The target is a Paenibacillaceae protein annotated as containing an AMP-binding enzyme C-terminal domain, and the sequence here may be just one domain of it. The binding site spans a helix, short stretches of strand and neighbouring loops.

Target sequence: MMVIDSAVIGLSLPCEGERLVACVVLRDGGSLDLAQLQAFCEPSLARYKWPTQLFILDSLPRTVVDKVDKKQLRKQLFNLIPKS

The starting design is a 93-residue minibinder: QSFIERHRRRARSVSKGEIPSSIEDLRRAVRAARLSPRELEEARRVAEAYLRAAERLYSPEDEAELDAVLDQIDSLEFMIDMLIEMVKERESQ

Predicted structure:
Amino acid sequence: MMVIDSAVIGLSLPCEGERLVACVVLRDGGSLDLAQLQAFCEPSLARYKWPTQLFILDSLPRTVVDKVDKKQLRKQLFNLIPKS
Amino acid sequence: QSFIERHRRRARSVSKGEIPSSIEDLRRAVRAARLSPRELEEARRVAEAYLRAAERLYSPEDEAELDAVLDQIDSLEFMIDMLIEMVKERESQ
């Protein structure tokens, strides 16, 4: 299986309301783009629930109880999103 | 901006049930207004006051609700940080 870890998170942006972002960790040699991810979502989710941006990350931050650390994830994503 | 002071006062008197909607109202106001970096930092402090209210008012059986408030606050602070950077970049040009 190509995906080894994933999370979806909403970001509150100044210029648009909330953007739904998928963060994915891939096995070495794997690839995934947004269109492929959205095609997976299409049969099971209404369009407003689809992620509209995808980040391929080396790892996801996790708490000591193995939950995604959303605060730290937002910090990582802040550096990747253009400020304009 | 008068809404910042209004929310500062509300955070001291808000009931448990009103916290999620009060934070959402603050978020909408911050997004709609053209706040200076100083005012954005004031808004951040008000957001943190709502979090302290939630920590005071929620009991251990409200763990899921407190987690949702934490996420709400983190999301609002993300937007505030973005706004601060955007304003500073415009002022430096």
């Amino acid at each position: 299986m190509m995906v080894i870890d994933s999370a979806v998170i909403g970001l509150s942006l100044p210029c648009e309301g909330e953007r739904l972002v998928a963060c994915v960790v891939l096995r070495d040699g794997g690839s995934l783009d947004l269109a492929q991810l959205q095609a997976f979502c299409e049969p099971s989710l209404a369009r407003y629930k689809w992620p509209t941006q995808l980040f391929i990350l080396d790892s996801l931050p996790r708490t000591v109880v193995d939950k995604v650390d959303k605060k730290q994830l937002r910090k990582q994503l802040f550096n990747l999103i253009p400020k304009s | 901006q008068s809404f910042i002071e209004r929310h500062r006062r509300r955070a001291r008197s808000v009931s448990k049930g009103e916290i999620p909607s009060s934070i959402e109202d603050l978020r909408r106001a911050v997004r709609a207004a053209r706040l200076s970096p100083r005012e954005l930092e004031e808004a951040r402090r008000v957001a943190e006051a709502y979090l302290r209210a939630a920590e005071r008012l929620y009991s251990p059986e409200d763990e899921a609700e407190l987690d949702a408030v934490l996420d709400q606050i983190d999301s609002l602070e993300f937007m505030i940080d973005m706004l601060i950077e955007m304003v500073k970049e415009r002022e430096s040009q």

The binder meets the site mainly through its fourth helix, with some help from its second. Every structure and outcome here comes from computation, with no affinity measured. Each mutant is built on the running best and compared with it, beginning with the starting design.

Does changing the binder's serine 75 to asparagine strengthen its hold on the target?

Prediction: No, binding gets much weaker. Ser75, on the fourth helix, only grazes the target's Gly10, Ser12 and Arg74, and with asparagine no reliable bound structure emerges. The larger amide may crowd this spot without offering enough in return.

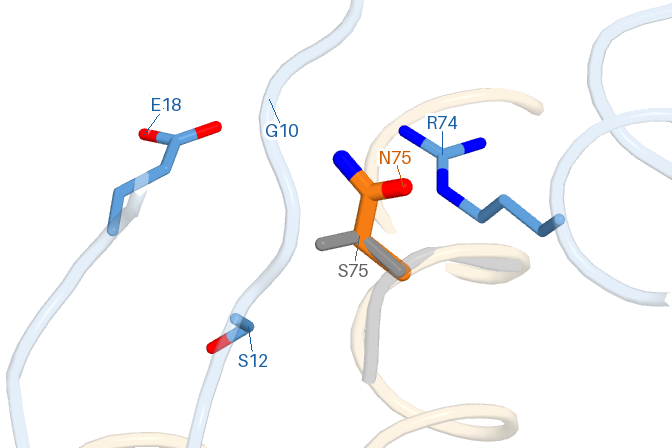
Serine 75 to asparagine, overlaid on the earlier pose near target Gly10, Ser12, Glu18 and Arg74, with the old side chain gray, the new one orange and target residues blue. Throughout, dashed lines are the polar contacts of just the one model drawn; the text follows the consensus of the predictions, so the two can differ.

Does changing the binder's serine 75 to aspartate affect binding?

Prediction: It seems to, and binding improves. Where serine hardly reaches the target, Asp75 rests against the target's Ser12, hydrogen bonds to its backbone and side chain, and forms a salt bridge with the target's Arg74. Elsewhere, the binder's Arg31 loses its packing against the target's Glu16.

Aspartate and asparagine are nearly the same size, so the negative charge probably makes the difference: a carboxylate can accept hydrogen bonds while pairing with arginine. This mutant becomes the running best.

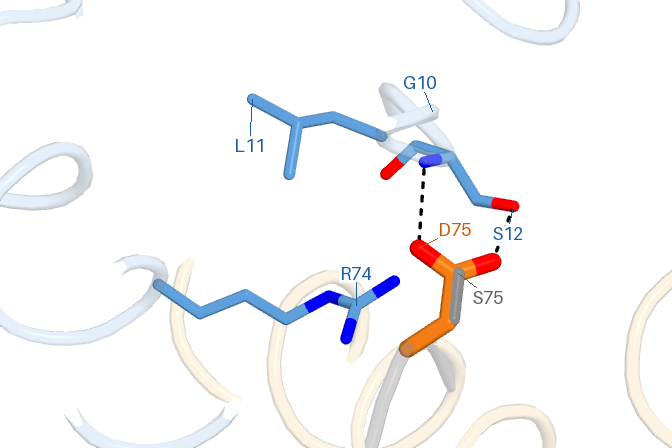
Serine 75 to aspartate, with target Gly10, Leu11, Ser12 and Arg74.

Is binding increased, decreased or unchanged when the binder's aspartate 81 becomes asparagine?

Prediction: Sharply decreased. Asp81, on the fourth helix, lies against the target's Phe78, and the mutant cannot be placed on the target with confidence. Asparagine could fill much the same space, so that contact doesn't explain the loss.

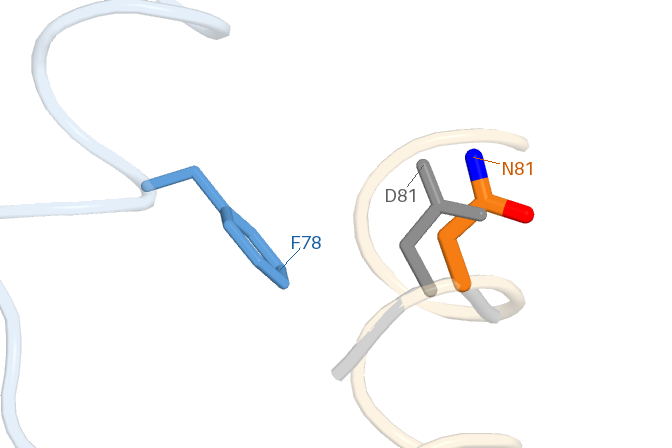
Aspartate 81 to asparagine, overlaid on the earlier pose beside target Phe78.

Does changing the binder's aspartate 71 to histidine leave binding better or worse than in the running best?

Prediction: Far worse. Asp71, earlier on the fourth helix, forms a salt bridge with the target's Arg74. With histidine, the binder has no dependable docking position. A mostly neutral ring is presumably a poor substitute for a negative charge beside arginine.

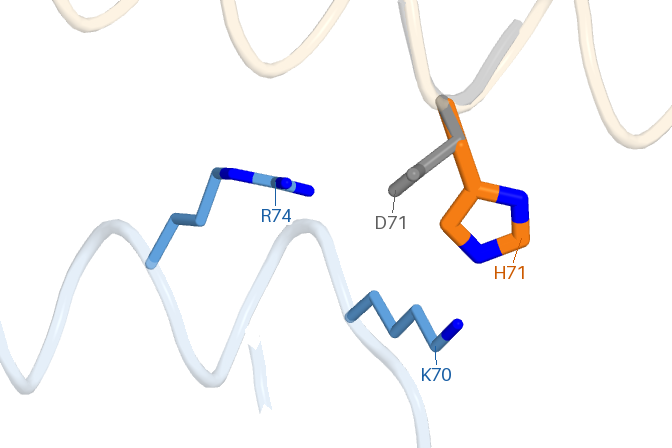
Aspartate 71 to histidine, overlaid on the earlier pose near target Lys70 and Arg74.

Does changing the binder's phenylalanine 78 to asparagine tighten its grip?

Prediction: No, binding weakens greatly. The binder's Phe78 sits mid-interface on the fourth helix, against the target's Leu11, Leu13, Arg74 and its own Phe78. The mutant yields no convincing complex, likely because a small polar amide cannot cover this largely greasy patch.

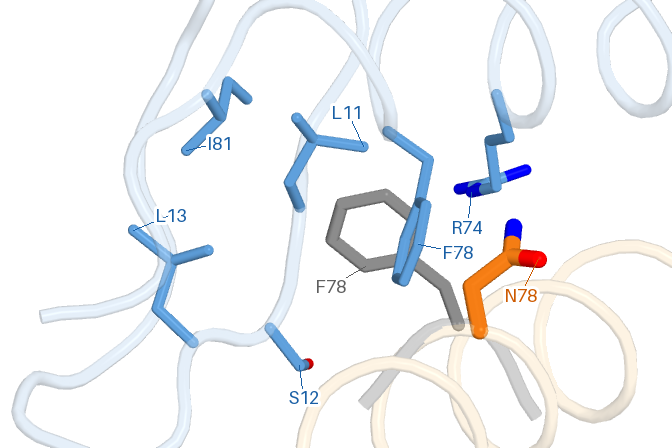
Phenylalanine 78 to asparagine, overlaid on the earlier pose among target Leu11, Ser12, Leu13, Arg74, Phe78 and Ile81.

Does changing the binder's aspartate 75 to methionine make a difference to binding?

Prediction: It appears to, with binding far weaker. Methionine cannot reproduce aspartate's hydrogen bonds to the target's Ser12 or its salt bridge to Arg74, and the bound arrangement becomes uncertain. Taken together, the residues tried here suggest that a small serine is tolerated, while anything larger needs the right charge.

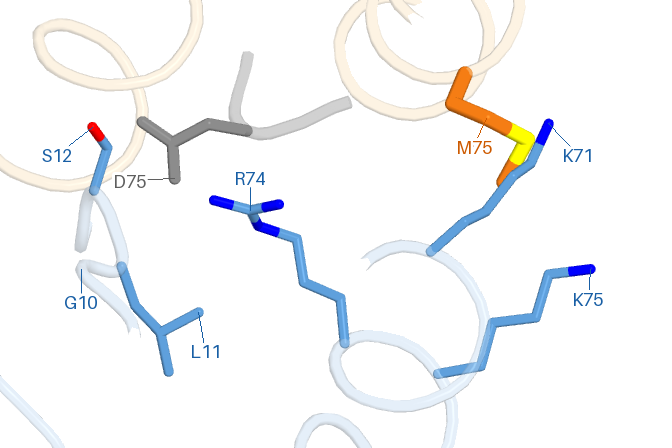
Aspartate 75 to methionine, overlaid on the earlier pose near target Gly10, Leu11, Ser12, Lys71, Arg74 and Lys75.

Does binding rise, fall or hold steady when the binder's arginine 27 becomes proline?

Prediction: It falls steeply. Arg27, on the second helix, only brushes the target's Ser12, yet the mutant has no trustworthy binding mode. The cause may lie within the binder, since proline lacks the backbone hydrogen that a helix needs for its internal bonding.

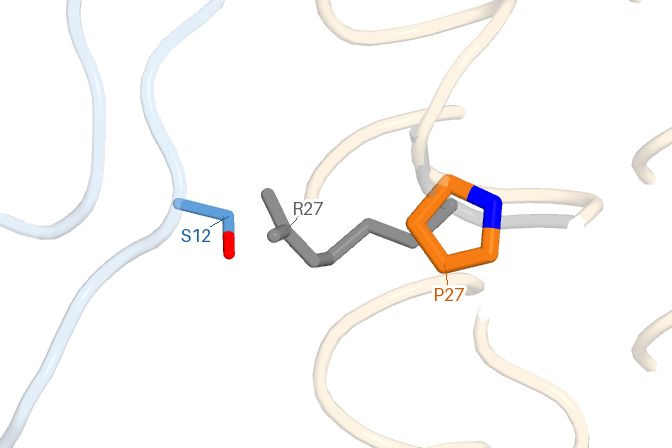
Arginine 27 to proline, overlaid on the earlier pose near target Ser12.

Does the binder fare better or worse with methionine 82 changed to serine?

Prediction: Neither, as binding looks about equal. Met82, on the fourth helix, touches the target's Pro14, Phe78, Ile81 and Lys83. Serine keeps Pro14 and Lys83 but gives up the others, which suggests that methionine's extra reach adds little. The running best keeps Met82.

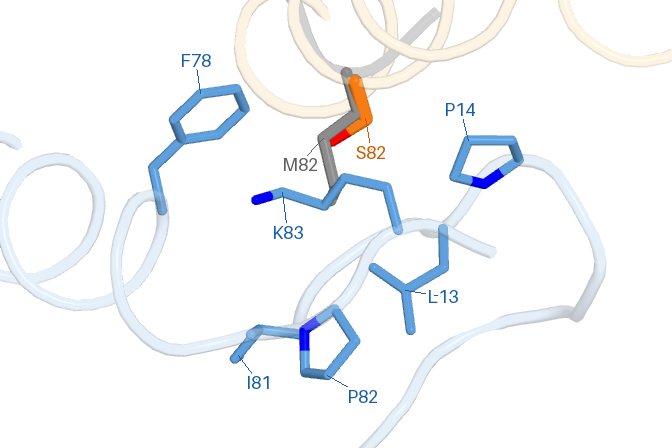
Methionine 82 to serine, with target Leu13, Pro14, Phe78, Ile81, Pro82 and Lys83.

Does changing the binder's phenylalanine 78 to valine strengthen binding?

Prediction: No, binding is much weaker. The ring's contacts with the target's Leu11, Leu13, Arg74 and Phe78 give way to an unreliable model of the complex. Valine is hydrophobic, but probably too short to span the patch, and its branching next to the backbone suits helices less well.

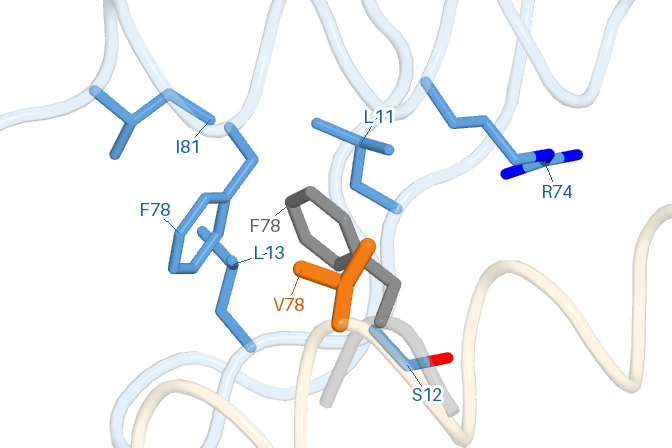
Phenylalanine 78 to valine, with target Leu11, Ser12, Leu13, Arg74, Phe78 and Ile81.

Is binding affected by changing the binder's aspartate 74 to methionine?

Prediction: It seems so, and binding weakens drastically. Asp74, on the fourth helix, leans on the target's Lys71, whereas the methionine mutant finds no clear position on the target. A negative charge plausibly suits this lysine-rich stretch better than a nonpolar chain does.

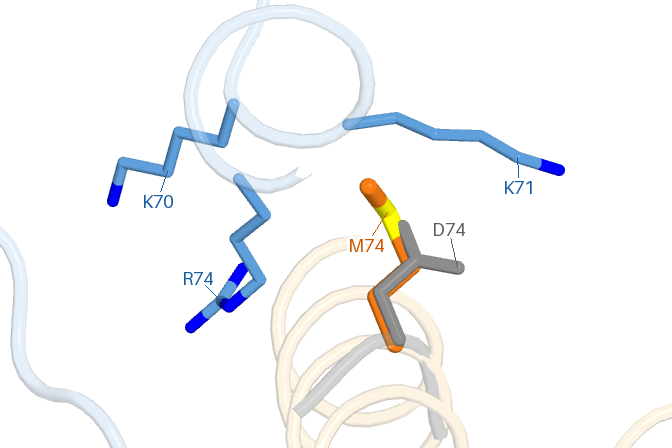
Aspartate 74 to methionine, overlaid on the earlier pose near target Lys70, Lys71 and Arg74.

Is binding increased, decreased or unchanged when the binder's methionine 79 becomes valine?

Prediction: Greatly decreased. Met79 extends from the fourth helix across the target's Ser12, Leu13 and Pro14. With valine, the docking is no longer credible. A long, flexible side chain can follow this strand into its loop, which a short, branched one probably cannot.

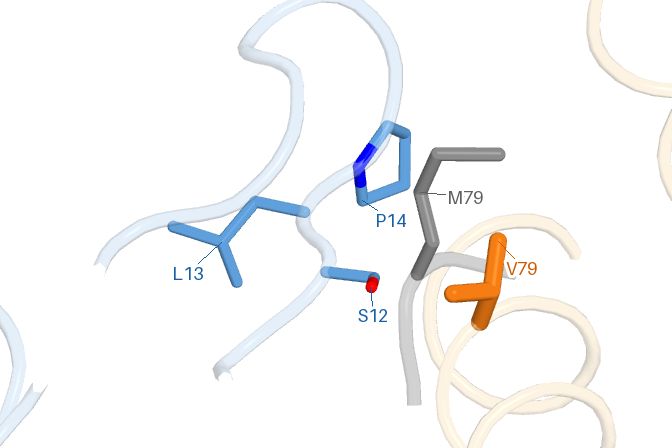
Methionine 79 to valine, with target Ser12, Leu13 and Pro14.

Does changing the binder's isoleucine 19 to leucine leave binding better or worse than in the running best?

Prediction: Better. Position 19 is on the second helix, and neither residue makes lasting contact with the target, so direct contacts don't explain the gain. Leucine generally favors helices more than isoleucine does and might steady the binder's fold. This mutant becomes the running best, carrying Leu19 alongside Asp75.

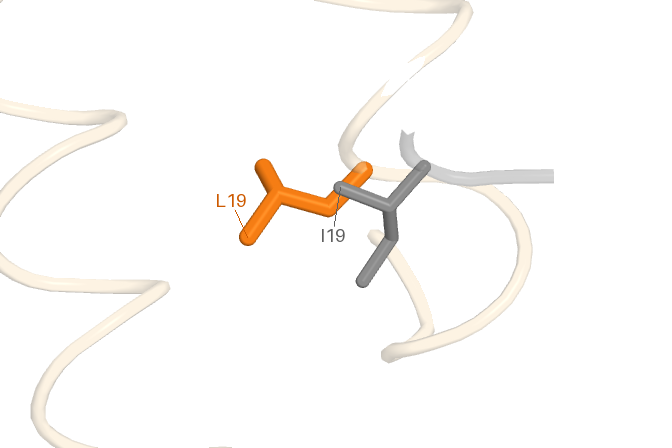
Isoleucine 19 to leucine, with no target residue close enough to be drawn.

Does changing the binder's aspartate 81 to threonine strengthen its hold?

Prediction: No, binding drops a long way. Asp81 rests on the target's Phe78, while the threonine mutant gives no secure picture of the complex. Both threonine and asparagine remove a negative charge, so that charge may matter, although the contact with phenylalanine doesn't show why.

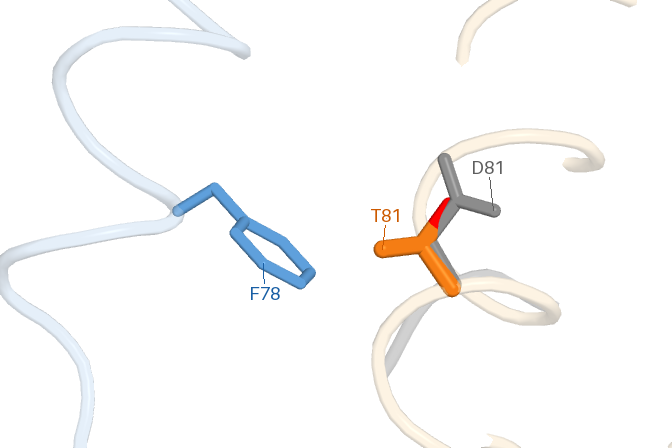
Aspartate 81 to threonine, overlaid on the earlier pose beside target Phe78.

Does changing the binder's aspartate 74 to glutamine affect binding?

Prediction: It seems to, leaving binding much weaker. In the running best, Asp74 now forms a salt bridge with the target's Lys71 as well as lying against it. With glutamine, the binder's placement is in doubt. Like methionine, glutamine is longer and uncharged, so polarity alone appears insufficient here.

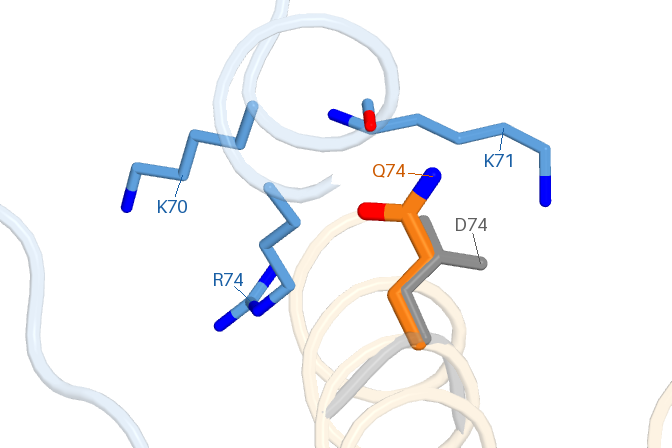
Aspartate 74 to glutamine, overlaid on the earlier pose near target Lys70, Lys71 and Arg74.

Does binding go up, go down or stay level when the binder's arginine 31 becomes leucine?

Prediction: It goes far down. Arg31 reaches from the second helix to hydrogen bond with the backbone of the target's Leu13. Leucine touches the target's Pro14 instead, but its side chain cannot donate a hydrogen bond. The new nonpolar contact apparently does not make up for the polar one lost.

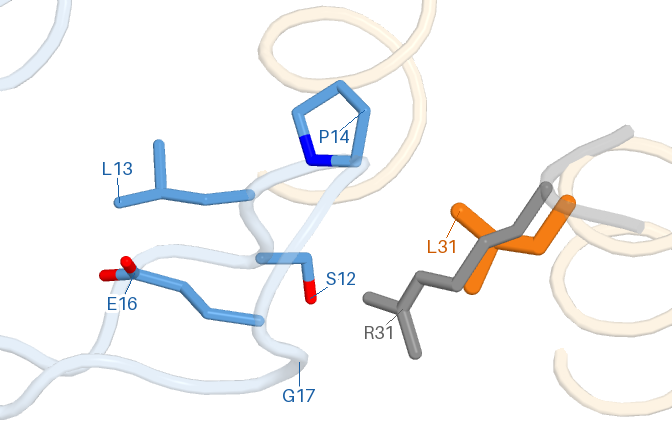
Arginine 31 to leucine, with target Ser12, Leu13, Pro14, Glu16 and Gly17.

Is the binder better or worse off with phenylalanine 78 changed to isoleucine?

Prediction: Much worse. Phenylalanine nestles against the target's Leu11, Arg74 and Phe78, and isoleucine produces no believable bound arrangement. With asparagine and valine faring badly too, the position seems to need the size or flat face of an aromatic ring, beyond simple hydrophobicity.

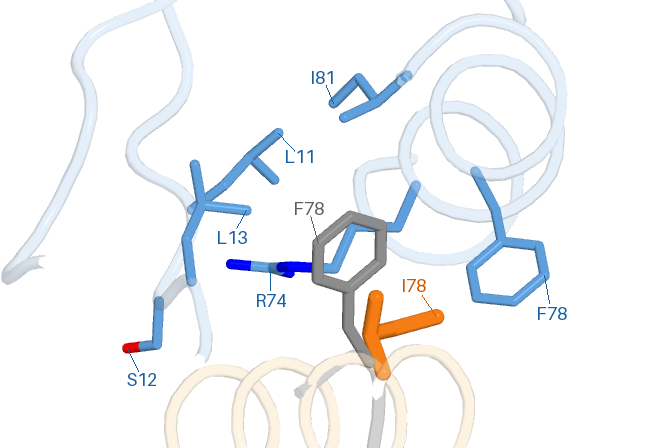
Phenylalanine 78 to isoleucine, with target Leu11, Ser12, Leu13, Arg74, Phe78 and Ile81.

The best design overall carries two mutations, serine 75 to aspartate and isoleucine 19 to leucine. It is predicted to bind far better than the starting design, and its interface is modelled with confidence.

Final sequence: QSFIERHRRRARSVSKGELPSSIEDLRRAVRAARLSPRELEEARRVAEAYLRAAERLYSPEDEAELDAVLDQIDDLEFMIDMLIEMVKERESQ

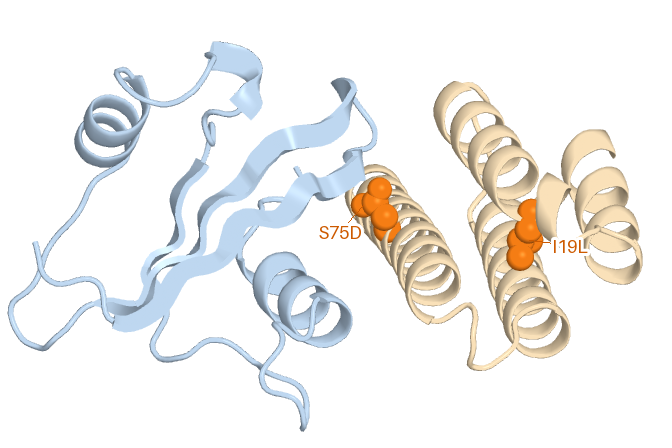
The whole final complex, with the target pale blue, the binder pale orange and the side chains that differ from the start as orange spheres.

For this target, the predictions favor short, acidic side chains facing the basic helix. The binder's Asp71 and Asp75 pair with the target's Arg74, and its Asp74 with the target's Lys71, while Asp75 also hydrogen bonds to the target's Ser12. Aspartate is preferred at binder position 81 too, for less obvious reasons.

Beside these charges, the predictions favor an aromatic ring at binder position 78, against the target's Leu11, Arg74 and Phe78, and a long, flexible methionine at 79, over the target's Ser12 and Pro14. Binder position 31 does better with arginine, which can hydrogen bond to the target's backbone. Position 82 accepts serine about as well as methionine, and away from the interface leucine is preferred to isoleucine at 19.

The changes to avoid, going by these predictions, are uncharged replacements for the interface aspartates, smaller side chains at 78 or 79, leucine at 31 and proline at 27 in the binder's second helix.